# Side-chain swaps in a nanobody facing a PIG-L family deacetylase

The target is a PIG-L deacetylase family protein from *Georgenia faecalis*, and the chosen site on it sets a mixed chemical problem. One stretch, from Val183 to Gln190, alternates small alanines with acidic Asp185 and Glu189 and aromatic Phe186 and Tyr188. Around it lie Trp153, the polar residues His112 and Glu78, and a glycine-rich loop holding Leu44 and basic Arg46. A binder must therefore cover greasy surface and satisfy charged and polar groups at close quarters.

The binder is a nanobody, which meets this surface with its three CDR loops and framework residue Trp47. Residues are numbered sequentially along each chain. All structures and binding changes described here are a model's predictions; none has been observed in an experiment.

Target sequence: MRVLVLSPHPDDDVIGCGGTLRQLVLGGAQVDVVYVTSGENGGLGRPPEEIATTRETEARQAAEVMGYASVRFLRRPEGGLEPDTTLVPALIGLVRELRPALALLPHARDGHVDHVATHRAGVRAVAAAAGPWYSGVGGDPHAVPVVLGYEVWTPIEAPALVRDVTDAHETQVRALELHASQVADFAYEQFIAGLNSYRGALLGRGRMAEAFDVLQLPGGLDLGALVGG

Starting binder, the first template: EVQLVESGGGLVQPGGSLRLSCAASGFTFGNNAMSWVRQAPGKGLEWVSYISRTGTTINYADSVKGRFTISRDNSKNTLYLQMNSLRAEDTASYYCARYFPPISGYDVWGQGTLVTVSS

## 1. Tyr50Trp

Tyr50 sits in CDR2 of the binder, where it hydrogen-bonds to the target's Asp185. The swap puts a larger aromatic side chain in its place.

The Tyr50Trp variant is predicted to bind the target far worse, so the template stays as it is. The model finds no placement of this candidate it can trust, so there are no new contacts to read. A likely reason is that Trp is bulkier than Tyr and lacks the hydroxyl group.

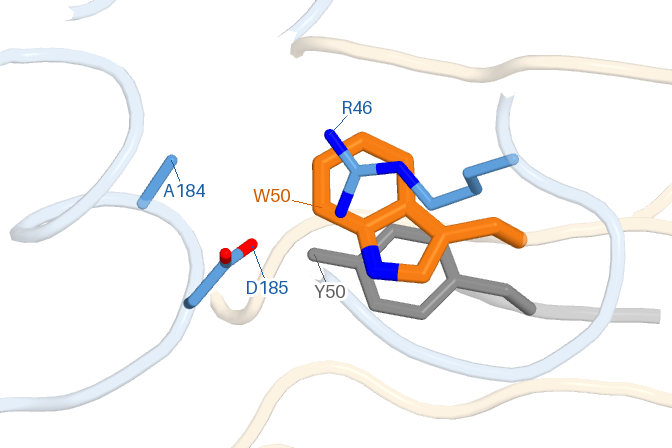
Close-up of Tyr50Trp, with the old side chain in gray, the new one in orange and target residues Arg46, Ala184 and Asp185 in blue. Each close-up shows one of several predicted models, with close polar atoms joined by dashes; the text follows the consensus of the predictions, so the two can differ.

## 2. Asn59Asp

Asn59, near the end of CDR2, lies against the target's Arg46. The swap introduces a negative charge beside that basic residue.

The binder bearing Asn59Asp is predicted to stick to the target about as well as the template, which is kept. Asp59 makes no lasting contact, so the opposite charges do not pair in the model. The binder's Trp47 now touches Arg46 but gives up Gly45. This edge of the interface probably contributes little through residue 59.

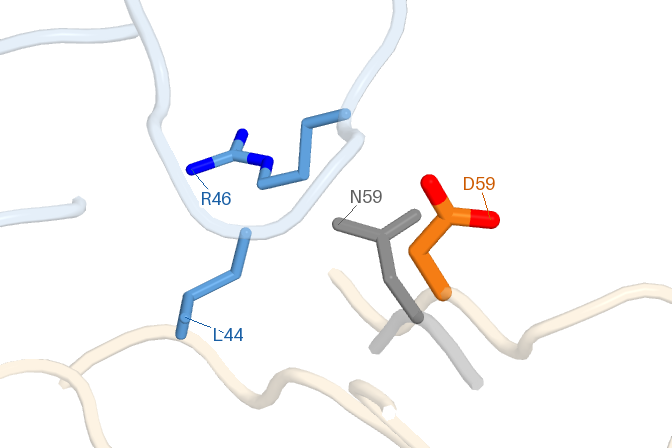
Close-up of Asn59Asp beside target residues Leu44 and Arg46.

## 3. Tyr106Phe

Tyr106, late in CDR3, rests on the target's Leu44. The swap removes only the hydroxyl group and keeps the aromatic ring.

With Tyr106Phe, this binder is expected to grip the target about the same, and the template does not change. Phe106 still covers Leu44, which suggests that the ring supplies most of this contact.

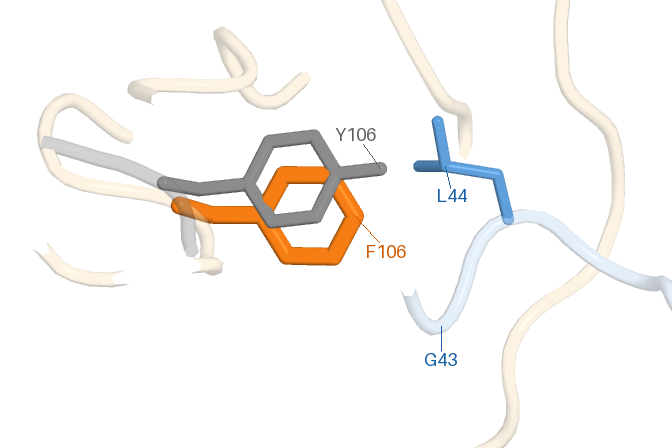
Close-up of Tyr106Phe beside target residues Gly43 and Leu44.

## 4. Pro101Glu

Pro101 is in CDR3, nestled among three aromatic residues of the target: Trp153, Phe186 and Tyr188. The swap exchanges a compact, apolar residue for a charged one.

In terms of binding the target, Pro101Glu presumably makes the candidate far inferior to the template, which is retained. The model cannot settle on a reliable pose, so the new side chain's contacts are unknown. A negative charge probably suits this greasy, aromatic pocket poorly.

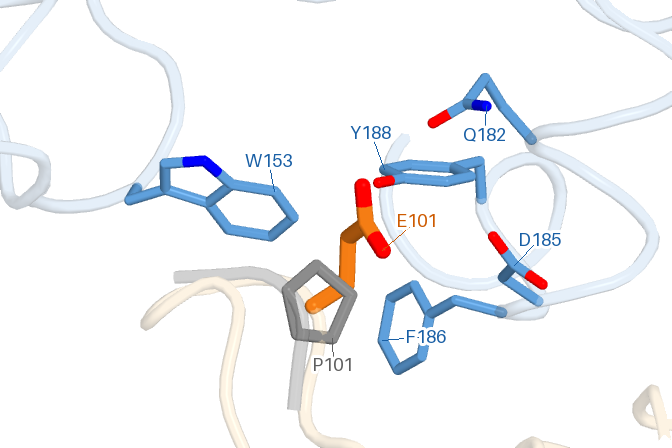
Close-up of Pro101Glu, laid onto the earlier design's pose, with target residues Trp153, Gln182, Asp185, Phe186 and Tyr188.

## 5. Asn31Phe

Asn31, in CDR1, touches the target's Ala187, shares a backbone-to-backbone hydrogen bond with it, and hydrogen-bonds to Gln190. The swap trades a small polar side chain for a large aromatic one.

Against the target, the Asn31Phe variant is computed to perform better than the template, and it becomes the new template. The backbone hydrogen bond to Ala187 survives and the one to Gln190 goes, while Phe31 spreads over Phe186, Ala187 and Gln190. The binder's neighboring Asn32 also comes to rest on Phe186. The added apolar contact likely outweighs the lost polar one.

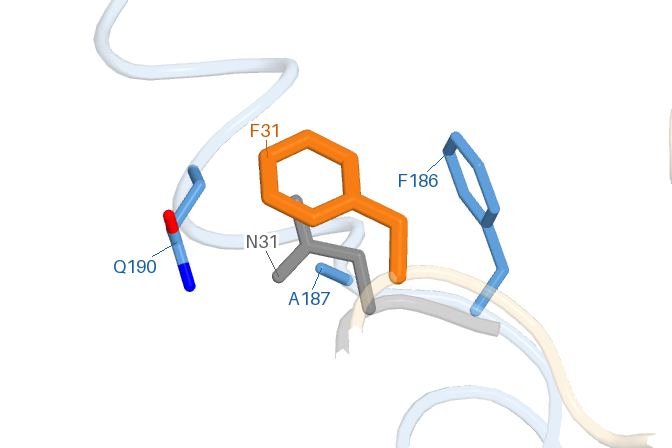
Close-up of Asn31Phe beside target residues Phe186, Ala187 and Gln190.

## 6. Arg53His

Arg53, in CDR2, is busy. Its side chain hydrogen-bonds to the backbone of the target's Val183, forms a salt bridge with Glu189 and lies on Phe186 and Ala187, while its backbone bonds to that of Ala184. The swap brings in a shorter, aromatic side chain.

The Arg53His variant is predicted to bind the target better, and it is carried forward as the template. His53 keeps both hydrogen bonds and the contacts with Phe186 and Ala187, and adds contact with Ala184. The salt bridge to Glu189 is gone. Perhaps a compact ring suits this small, partly aromatic patch better than a long charged chain does.

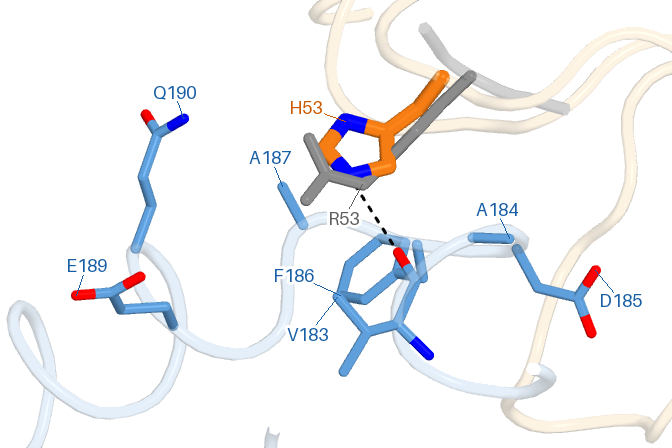
Close-up of Arg53His beside target residues Val183, Ala184, Asp185, Phe186, Ala187, Glu189 and Gln190.

## 7. Asn32Gly + Tyr50Arg + Ser52Ala

Three swaps arrive together. In the template, Asn32 of CDR1 lies on the target's Phe186, Tyr50 hydrogen-bonds to Asp185, and Ser52 of CDR2 sits against Ala184.

The binder bearing all three is predicted to stick to the target far worse than the template, which remains in place. Gly32 has only faint contact with Asp185 and Phe186, and Ala52 still meets Ala184. Arg50 gains a salt bridge with Asp185 and touches Leu44, but it also sits close to the target's Arg46. Repulsion between those two like charges may be part of the cost, though the trial cannot separate the three swaps.

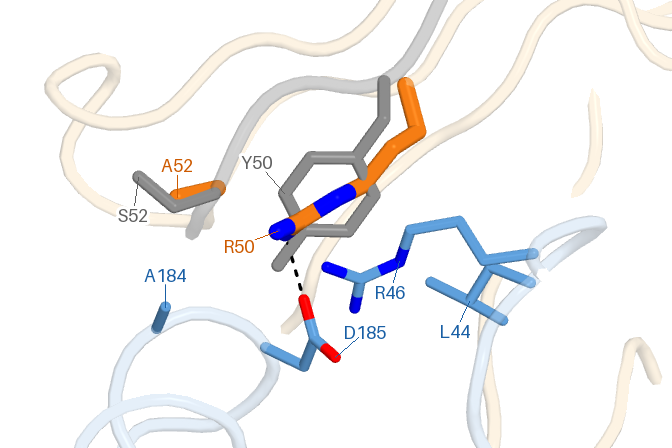
Close-up of Tyr50Arg and Ser52Ala beside target residues Leu44, Arg46, Ala184 and Asp185.

## 8. Tyr106Phe, on the newer template

The swap from the third trial returns, now alongside Phe31 and His53. Tyr106 again rests on the target's Leu44.

With Tyr106Phe, this binder is now expected to grip the target worse, and the template is unchanged. Phe106 covers Leu44 just as Tyr106 did, so the contacts do not explain the loss, or why the same swap looked neutral before.

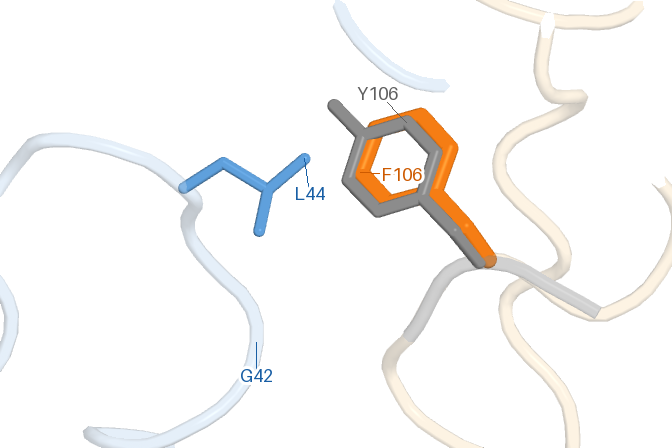
Close-up of Tyr106Phe on the newer template, beside target residues Gly42 and Leu44.

## 9. Ser52Gly

Ser52 touches the target's Ala184. The swap removes its side chain altogether.

In terms of binding the target, Ser52Gly presumably leaves the candidate on par with the template, which is kept. Gly52 only grazes Ala184, while the binder's Thr57 moves into contact with that same alanine. That replacement contact may compensate for the missing side chain.

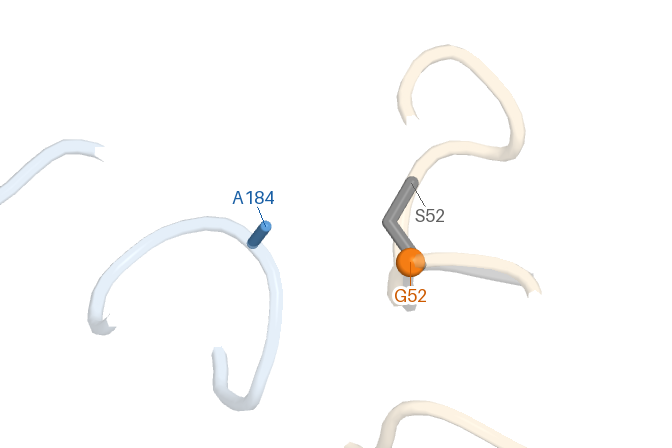
Close-up of Ser52Gly beside target residue Ala184.

## 10. Ala33Tyr + Thr57Asn + Pro102Tyr

This candidate changes all three CDRs. Ala33 of CDR1 lies on the target's Asp185 and shares a backbone-to-backbone hydrogen bond with it. Thr57 of CDR2 has slight contact with Ala184, and Pro102 of CDR3 rests on Trp153.

Against the target, the triple variant is computed to perform far worse than the template, which stands. No dependable pose emerges, so the contacts cannot show which swap is at fault. One possibility is that Tyr33 is simply too large for a spot where Ala fits closely.

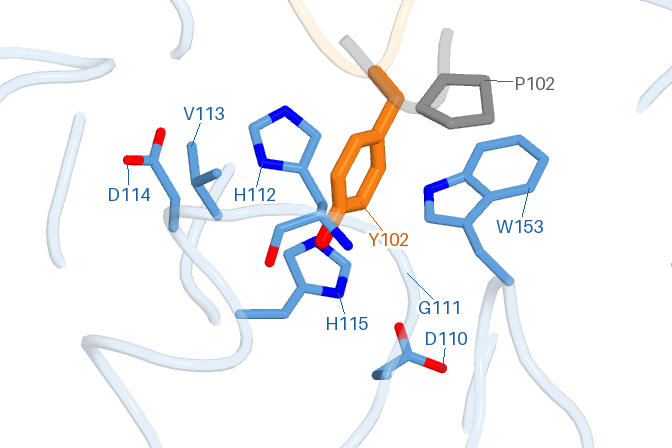
Close-up of Pro102Tyr, laid onto the earlier design's pose, with target residues Asp110, Gly111, His112, Val113, Asp114, His115 and Trp153.

## 11. Phe100Asn + Pro102Glu + Ile103Val

Three neighboring CDR3 residues change at once. Phe100 has no lasting contact with the target, Pro102 rests on Trp153, and Ile103 makes slight contact with His112.

The Phe100Asn + Pro102Glu + Ile103Val variant is predicted to bind the target better, and it becomes the template. Asn100 still makes no steady contact and Val103 still only brushes His112, while Glu102 keeps Trp153 and adds Gly111. That extra contact may help, but the gain belongs to the three swaps jointly.

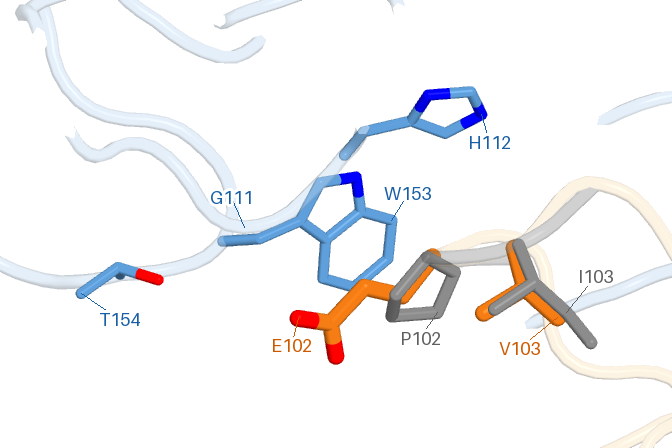
Close-up of Pro102Glu and Ile103Val beside target residues Gly111, His112, Trp153 and Thr154.

## 12. Tyr50Asn

Tyr50 still hydrogen-bonds to the target's Asp185. This swap offers a shorter side chain that is polar but not aromatic.

The binder bearing Tyr50Asn is predicted to stick to the target worse than the template, which is kept. Asn50 makes no steady contact, and the bond to Asp185 disappears. The side chain is probably too short to replace Tyr here.

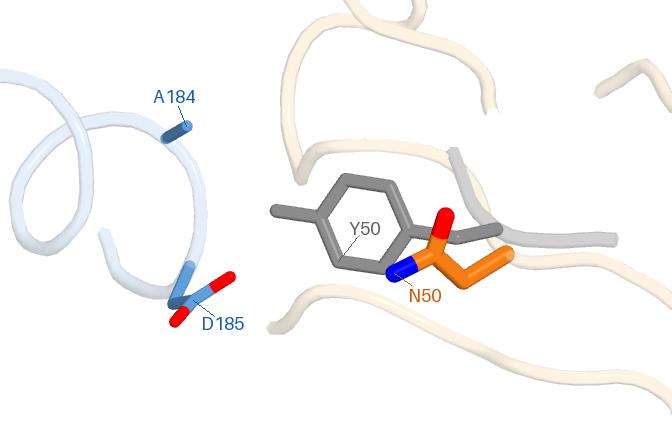
Close-up of Tyr50Asn beside target residues Ala184 and Asp185.

## 13. Glu102Gln

Glu102, which arrived with the CDR3 triple, touches the target's Gly111 and Trp153. The swap removes its charge while nearly preserving its size.

With Glu102Gln, this binder is expected to grip the target about the same, so the template stays. Gln102 holds both contacts, and its side chain adds a hydrogen bond to the backbone of Gly111. A negative charge therefore seems unnecessary at this position.

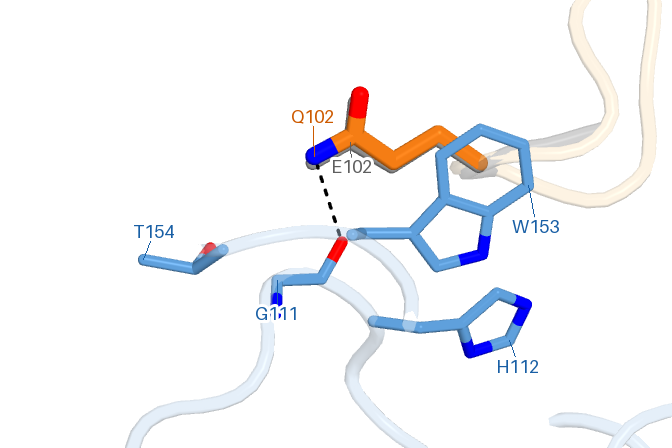
Close-up of Glu102Gln beside target residues Gly111, His112, Trp153 and Thr154.

## 14. Ser104Tyr

Ser104, in CDR3, hydrogen-bonds to the target's Glu78 and His112 in the template. The swap replaces this small polar residue with a large aromatic one.

In terms of binding the target, Ser104Tyr presumably makes the candidate far inferior to the template, which is retained. Tyr104 lies against Asn41 and Glu78 and hydrogen-bonds to the target's Arg55, but both of Ser104's hydrogen bonds are lost. The binder's Trp47 also loses Gly45. The bulk of Tyr is the likely problem in a place that suits Ser.

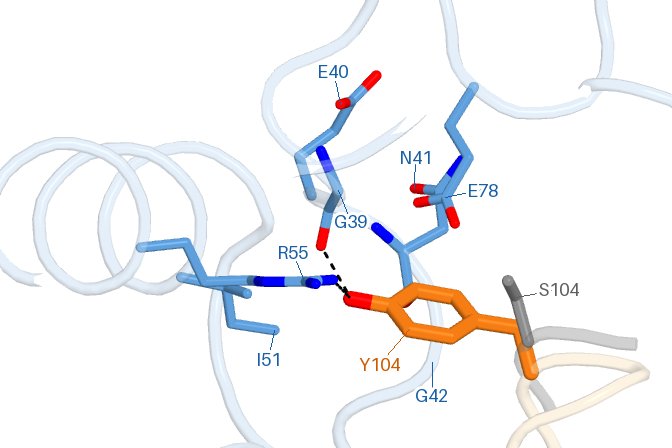
Close-up of Ser104Tyr beside target residues Gly39, Glu40, Asn41, Gly42, Ile51, Arg55 and Glu78.

## The overall best design

The best design is the template left standing after this last trial. It carries Asn31Phe, Arg53His, Phe100Asn, Pro102Glu and Ile103Val, and is predicted to bind far better than the starting binder.

Final binder: EVQLVESGGGLVQPGGSLRLSCAASGFTFGFNAMSWVRQAPGKGLEWVSYISHTGTTINYADSVKGRFTISRDNSKNTLYLQMNSLRAEDTASYYCARYNPEVSGYDVWGQGTLVTVSS

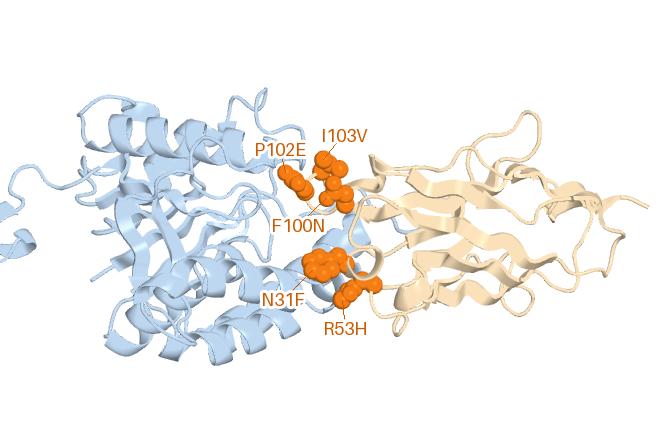
The whole final complex, with the target in pale blue, the binder in pale orange and the side chains that differ from the start as orange spheres.

## What this target wants from a binder

The predictions favor a broad, mostly apolar contact with the target's 183–190 stretch, supported by a few well-placed polar groups. At position 31 they favor aromatic Phe over Asn, and at 53 His over Arg, even at the price of a salt bridge.

Position 50 should stay Tyr, bonded to Asp185. Trp and Asn both look worse alone, and Arg appears only in a triple that fails. Position 101 should stay compact and apolar among the target's aromatic residues; Glu is the charge to avoid there. Position 104 favors small, polar Ser over bulky Tyr.

At 102, Glu and Gln look equivalent, though Glu's own benefit was never isolated from its two companions. Ala33 keeps close contact with Asp185, and a large residue there is a risk, though one tested only in combination. At 106, Tyr is the safer choice, since Phe looks neutral in one background and worse in another. Positions 52 and 59 appear more forgiving: Gly and Asp, respectively, cost nothing noticeable.